# A nanobody on the helical face of a TusA family protein

The surface this nanobody covers is mostly helix, with a short stretch of loop at one edge. It belongs to a sulfurtransferase TusA family protein from Clostridium, and the sequence shown may be just one domain.

Target sequence: MSYYKMNIIGRINLSDYSNIHDYMEIIGPEDEFTVMMENSNEEDIQVLCNMLQTEKFNILEKGGSENGWLFIRANKKK

Starting nanobody (VHH, 122 residues): QVQLQESGGGLVQPGGSLRLSCAASGFTFDTFLESWVRQAPGEGREWVSDINRDGSYTYYADSVKGRFTIARDNVKNTLYLLMDSLKSDDTAVYYCARLEIDLGLTSFKFYWGQGTQVTVSS

Predicted starting complex, target first:
């Protein structure tokens, strides 16, 4: 089991989405993936969540803070 | 099938201007983001600019702020990059890219163009 973490500052641009998708391909069923997002908006988070679900990830937890920090923790469905 | 085709590249002197175009054709879901990405010889890809579907959000890399403008013509389904005050460091192959999502948020797809060469030299 490995824990993967990715940090994104600012808006999630297309390059970020591409890199996240590449990570999804290397994450195994026993691994966990966390994306930390500073200053992202809710639409970006919604799209990221939908990408994860489309690629057969379970969203284990998502949360945030008043300062725009958001996180999504997920694992891959077997 | 969605296809992206860039055009408008070429050789230009420093300080010059170019307008890149990216024509999209084929079936599409719902476009979430469109982007210009460049790759210089021997370098990795560099994100240049993004625009969302209605143009309410645009983003530029610091290296191009104030010199480049991203724009979209929804009638022609065409993305533009207006490049002013070009420098030798802007020499690269420029690609357009698009992230499309299903309206029900059940699928997504990335699309990339073939690239167009921009060369800035005296």
């Amino acid at each position: 089991m490995s824990y993967y973490k990715m940090n994104i500052i600012g808006r999630i641009n297309l390059s970020d989405y591409s890199n996240i998708h590449d990570y999804m391909e290397i994450i195994g069923p026993e691994d966990e993936f966390t994306v930390m997002m500073e200053n992202s908006n809710e639409e970006d988070i919604q799209v990221l969540c939908n990408m994860l679900q489309t690629e057969k990830f379970n969203i284990l937890e998502k949360g945030g803070s008043e300062n725009g920090w958001l996180f999504i923790r997920a694992n891959k469905k077997k | 099938q969605v296809q992206l085709q860039e055009s408008g590249g070429g050789l230009v002197q420093p300080g010059g201007s170019l307008r890149l175009s990216c024509a999209a054709s084929g079936f599409t879901f719902d476009t979430f983001l469109e982007s210009w990405v460049r790759q210089a010889p021997g370098e990795g890809r560099e994100w240049v600019s993004d625009i969302n579907r209605d143009g309410s959000y645009t983003y530029y890399a610091d290296s191009v702020k104030g010199r480049f403008t991203i724009a979209r013509d929804n009638v022609k389904n065409t993305l533009y990059l207006l490049m002013d005050s070009l420098k030798s460091d802007d020499t690269a192959v420029y690609y357009c890219a698009r992230l499309e999502i299903d309206l029900g948020l059940t699928s997504f797809k990335f699309y990339w163009g073939q690239g167009t060469q921009v060369t800035v030299s005296s």

All structures and changes in binding described here come from computation, with nothing measured at the bench. Residues are numbered sequentially along each chain, without an antibody numbering scheme, and belong to the binder unless marked as the target's. Each mutant is made from, and compared with, the best design so far, called the current lead.

## CDR3 and the neighbouring loops

F108 in CDR3 rests against target H21, M51, T54 and E55, while E100 has no stable contact. What do E100→D and F108→Y together do to binding?

Prediction: Binding becomes stronger, and this mutant becomes the current lead. Y108 keeps the ring's contacts and adds a hydrogen bond to target E55, while L103 settles against target N50. D100 still has no stable partner, so the new hydroxyl is a plausible contributor, though the pair does not separate the two changes.

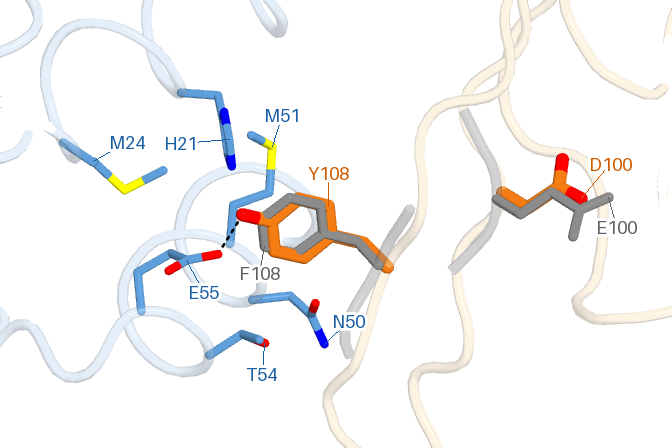
F108→Y and E100→D, with old side chains in gray, new ones in orange and target residues, including H21, M51, T54 and E55, in blue. Throughout, dashed lines are the polar contacts of just the one model drawn; only those that persist from model to model count as bonds in the text.

S35 in CDR1 lies against target L14, and Y59 in CDR2 grazes target N13. Is binding preserved, improved or reduced following S35→V and Y59→R?

Prediction: Greatly reduced, so the lead stands. The mutant cannot be placed reliably on the target. Valine might crowd target L14, or arginine might repel target R11, but there are no contacts to check either idea against.

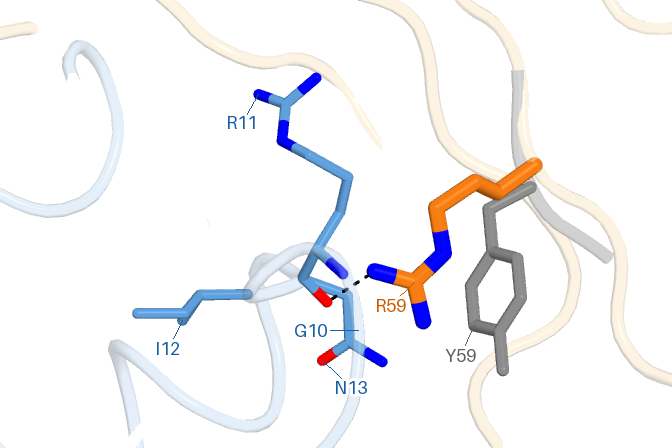
Y59→R beside the target stretch from G10 to N13.

In CDR3, the backbone of T106 hydrogen bonds to target T54, and S107 brushes target N50 and T54. Is the mutant with T106→G and S107→P affinity-enhancing, affinity-reducing or neutral?

Prediction: About neutral, and neither change is kept. G106 retains the backbone bond, which needs no side chain and may explain the tolerance. P107 only skims target T54, and L103 loses its contact with target N50.

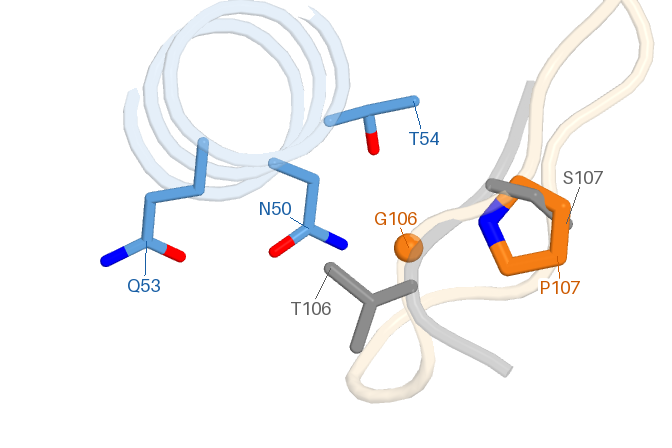
T106→G and S107→P with target N50, Q53 and T54.

Y57 in CDR2 leans on target R11, and T106 has its backbone bond to target T54. Are Y57→W and T106→P together neutral as far as binding goes?

Prediction: No, they are beneficial, and both are carried forward. W57 reaches target N13 as well as R11. P106 trades the backbone bond for contact with target Q53, and the S107 backbone gains a hydrogen bond to target N50. A broader ring or a stiffer CDR3 could each contribute.

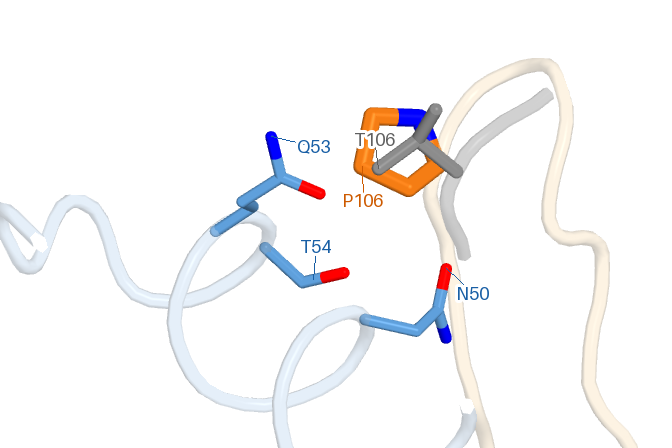
T106→P with target N50, Q53 and T54.

## The binder against the target's helices

In the current lead, Y108 hydrogen bonds to target H21 and E55 and also lies against target M51 and T54. What consequence does Y108→F have for binding?

Prediction: Binding becomes much weaker, so tyrosine stays. Phenylalanine touches the same residues but makes neither hydrogen bond. Only the hydroxyl is removed, which suggests that this partly polar patch rewards a ring able to bond with the histidine and glutamate beside it.

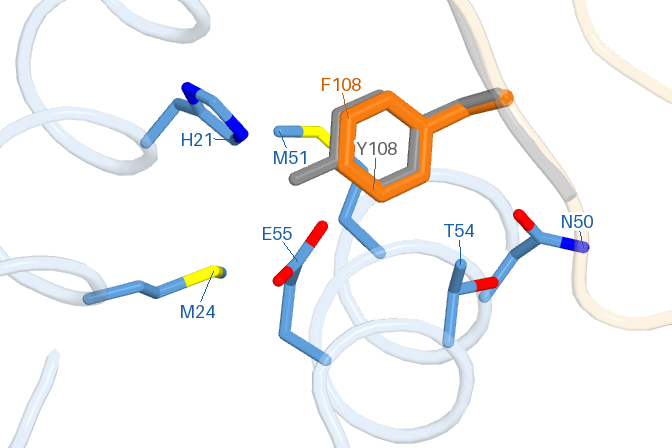
Y108→F among target H21, M51, T54 and E55.

D102 in CDR3 makes only glancing contact with target N50. Does D102→S preserve, improve or reduce binding?

Prediction: Binding is reduced, and the change is dropped. Yet backbone hydrogen bonds appear from S102 to target N50 and from P106 to target T54. The contacts do not explain the loss.

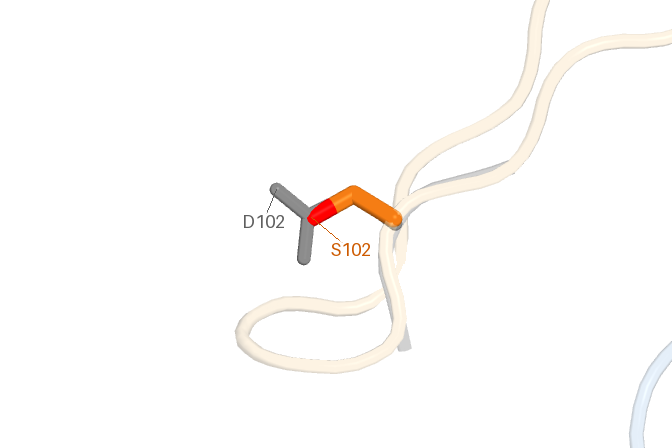
D102→S, with no target residue near enough to be drawn.

D50 in CDR2 hydrogen bonds to the backbone of target L14. Would D50→W be classed as affinity-enhancing, affinity-reducing or neutral?

Prediction: Strongly affinity-reducing, and the lead keeps D50. No dependable bound arrangement emerges. A small carboxylate can accept a hydrogen bond from a backbone amide, whereas tryptophan cannot do the same and is probably too bulky here.

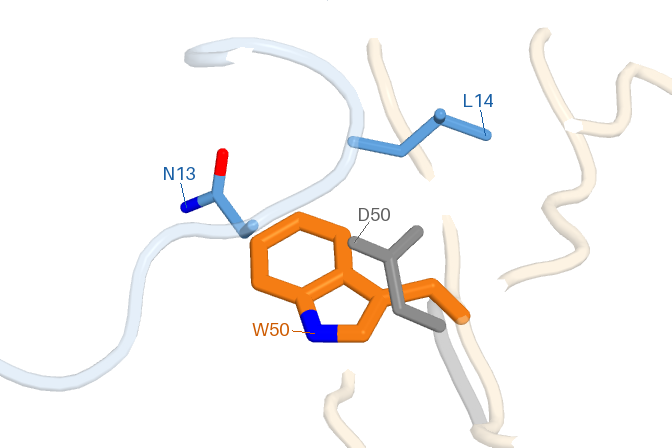
D50→W beside target N13 and L14.

I101 in CDR3 sits against target V47. Is I101→E a neutral change for binding?

Prediction: No, it is highly detrimental, and isoleucine is retained. The mutant has no convincing position on the target. The likely cost is placing a charge, which prefers water, against a valine that offers it no polar partner.

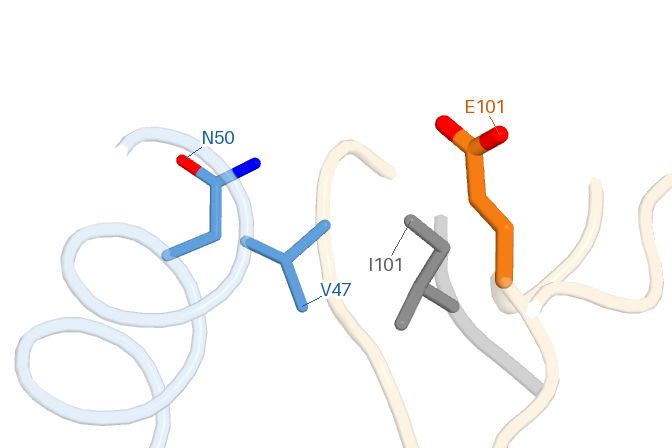
I101→E with target V47 and N50.

F32 in CDR1 contacts target Y17, E43 and V47, while Y108 covers target H21, M51, T54 and E55, bonding to the first and last. How do F32→Y and Y108→N affect binding?

Prediction: Binding becomes much weaker, and both changes are discarded. Y32 keeps its neighbours and adds hydrogen bonds to target D44, but N108 touches only target M51. D50 loses its bond to target L14, and L103 and S107 let go of target N50. Losing the ring at 108 may outweigh the new bonds, although the effect of Y32 alone is unknown.

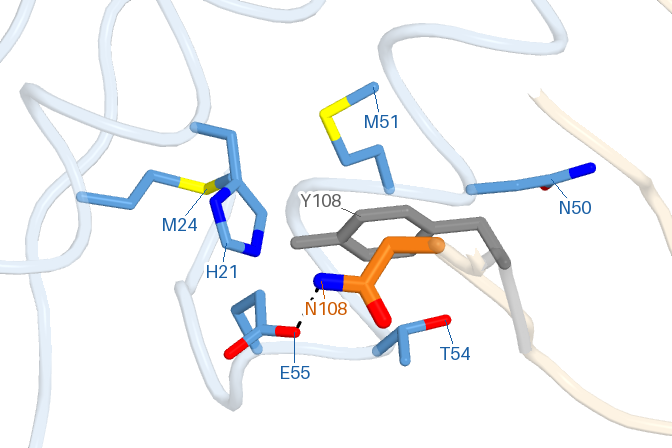
Y108→N among target H21, M51, T54 and E55.

## Around the target's loop

W57 in CDR2 lies across target R11 and N13. Is binding preserved, improved or reduced after W57→D?

Prediction: Greatly improved, making this mutant the current lead. D57 itself holds no lasting contact. Instead, D50 meets target R11 in a salt bridge, and framework W47 shifts from target S15 to N13, while L33 leaves target N13 and L99 leaves target L14. Replacing the large ring with a small acid may give the arginine both room and a favorable charge environment to pair with D50.

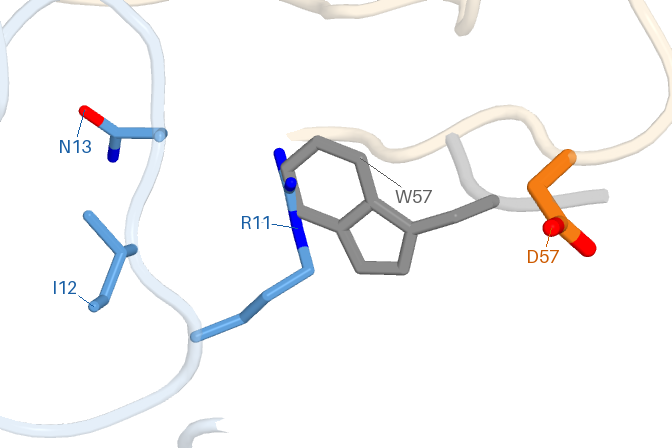
W57→D beside target R11, I12 and N13.

In CDR1, F32 rests on target Y17, E43 and V47, and L33 on target L14 and Y17. Does the combination of F32→H and L33→H count as affinity-enhancing, affinity-reducing or neutral?

Prediction: Strongly affinity-reducing, so the lead is unchanged. H32 finds no stable partner, and H33 only grazes target L14. The salt bridge with target R11 passes from D50 to D57, W47 regains target S15, and L99 replaces A97 against target L14. The more polar histidines probably suit this largely hydrophobic patch poorly, though their effects cannot be separated.

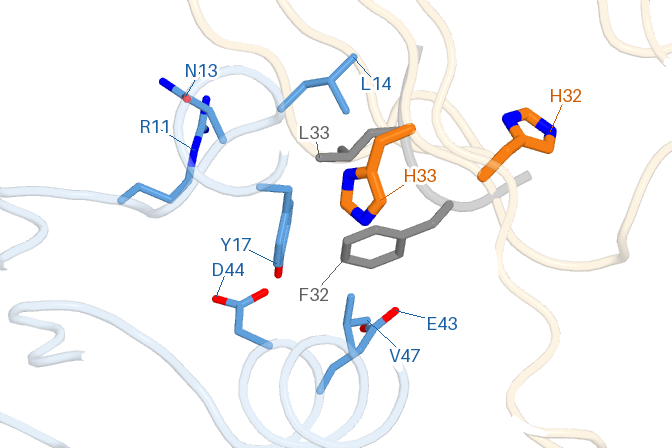
F32→H and L33→H with target residues including L14, Y17, E43 and V47.

Y59 in CDR2 now leans on target R11, and L99 in CDR3 on target Y17. Is the pairing of Y59→W and L99→N neutral for binding?

Prediction: No, it is very detrimental and is not kept. The complex is too uncertain for contacts to be read. A larger ring could disturb target R11, and asparagine could give up hydrophobic contact with target Y17; either or both may be responsible.

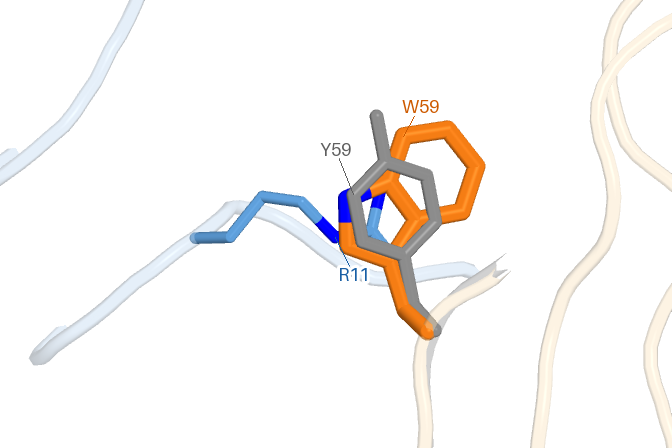
Y59→W near target R11, with the mutant overlaid on the earlier design's pose.

## Along CDR3

P106 sits against target Q53. What does P106→H do to binding?

Prediction: Binding becomes much weaker, and proline stays. H106 makes a backbone hydrogen bond to target T54, while S107 loses its own bond to that residue. D50 fits less closely against target R11, and W47 picks up target S15. Proline may help by holding the loop in a suitable shape, which a backbone bond at 106 apparently does not replace.

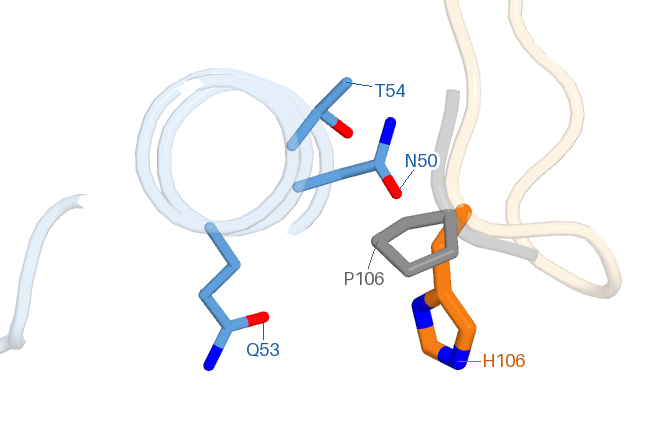
P106→H with target N50, Q53 and T54.

A97 touches target L14, and D102 skims target N50. Do A97→I and D102→K leave binding preserved, improved or reduced?

Prediction: Greatly reduced, and neither is adopted. I97 still meets target L14, but framework W112 no longer does, and L103 leaves target N50. The loss comes despite a new salt bridge from R53 to target E43 and backbone bonds from L105 and P106 to target N50 and T54, respectively. Crowding at 97 is one possible cause; losing D102, also unfavorable with serine, is another.

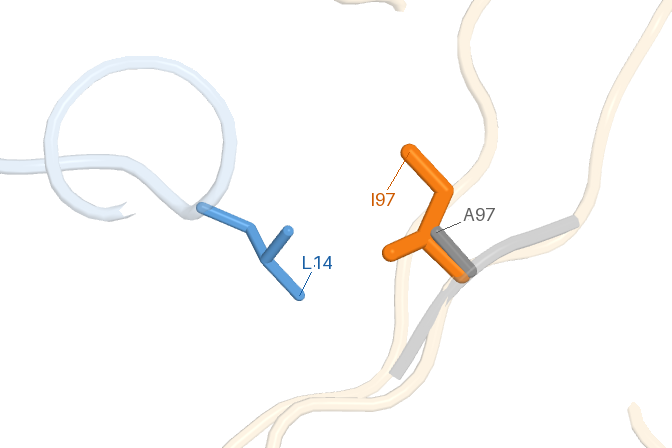
A97→I beside target L14.

F110 nestles among target Y17, S18, H21 and M51. Is F110→T best described as affinity-enhancing, affinity-reducing or neutral?

Prediction: Strongly affinity-reducing, so phenylalanine remains. T110 makes no sustained contact, and packing is lost between D50 and target R11 and between L103 and target N50, though P106 gains a backbone bond to target T54. Threonine is probably too short to fill the space the ring occupies.

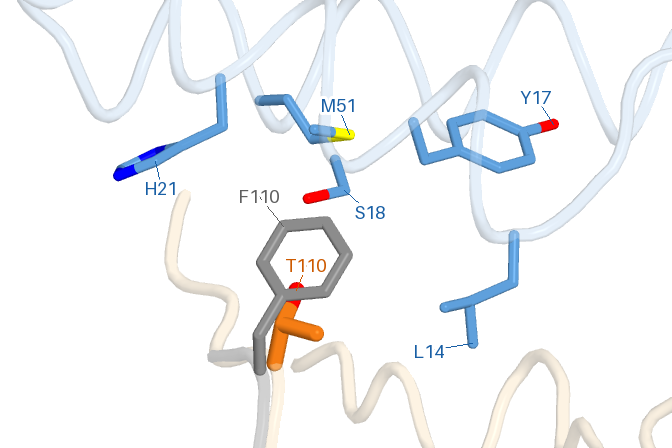
F110→T with target L14, Y17, S18, H21 and M51.

Y108 lies against target M51 and T54 and hydrogen bonds to target H21 and E55. Is Y108→R neutral as far as binding goes?

Prediction: No, it is highly detrimental, and the lead stands. No trustworthy placement results. Arginine could in principle pair with target E55, but its flexible, charged chain probably cannot reproduce the fit of a flat ring tipped with a hydroxyl.

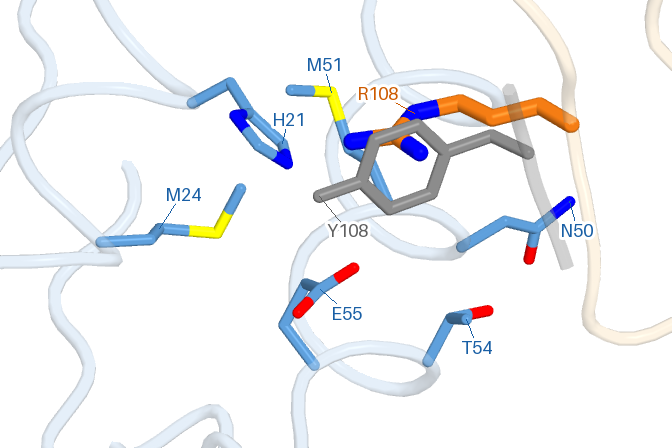
Y108→R among target H21, M51, T54 and E55.

## The whole interface

The best design overall is the lead produced by W57→D. Relative to the start it carries Y57→D, E100→D, T106→P and F108→Y. Its interface is modelled with confidence, and its predicted binding is far better than that of the starting nanobody.

Final sequence: QVQLQESGGGLVQPGGSLRLSCAASGFTFDTFLESWVRQAPGEGREWVSDINRDGSDTYYADSVKGRFTIARDNVKNTLYLLMDSLKSDDTAVYYCARLDIDLGLPSYKFYWGQGTQVTVSS

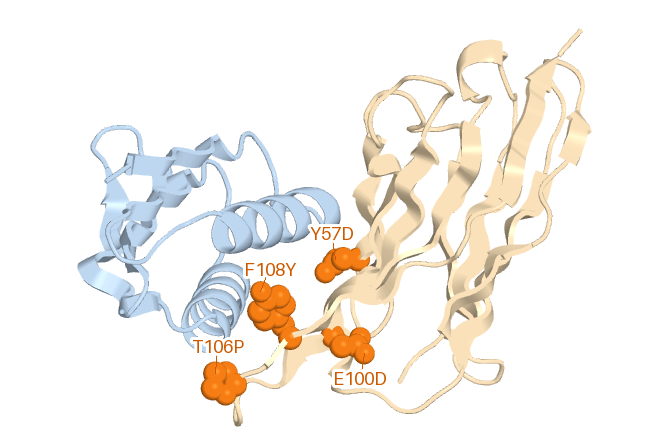
The final complex, with the target in pale blue, the binder in pale orange and side chains that differ from the start as orange spheres.

Against this target's helices, the predictions favor a CDR3 with aromatic and hydrophobic side chains: tyrosine at 108 to bond with target H21 and E55, phenylalanine at 110 between target Y17 and M51, and isoleucine at 101 on target V47. They also prefer proline to histidine at 106 and, for reasons the contacts leave open, aspartate to serine at 102.

Near the target's loop they favor small acids, with D50 engaging target R11 and the L14 backbone, and D57 in place of a bulky ring. Evidence from paired changes, which is less specific, supports keeping F32, L33 and L99 nonpolar, S35 and A97 small beside target L14, and Y59 against target R11.

The predictions disfavor bulk at 50, a negative charge at 101, and loss of the hydroxyl at 108 or of the ring at 108 or 110. They also caution against judging a mutant by its new hydrogen bonds or salt bridges, since several gain them and still fare worse.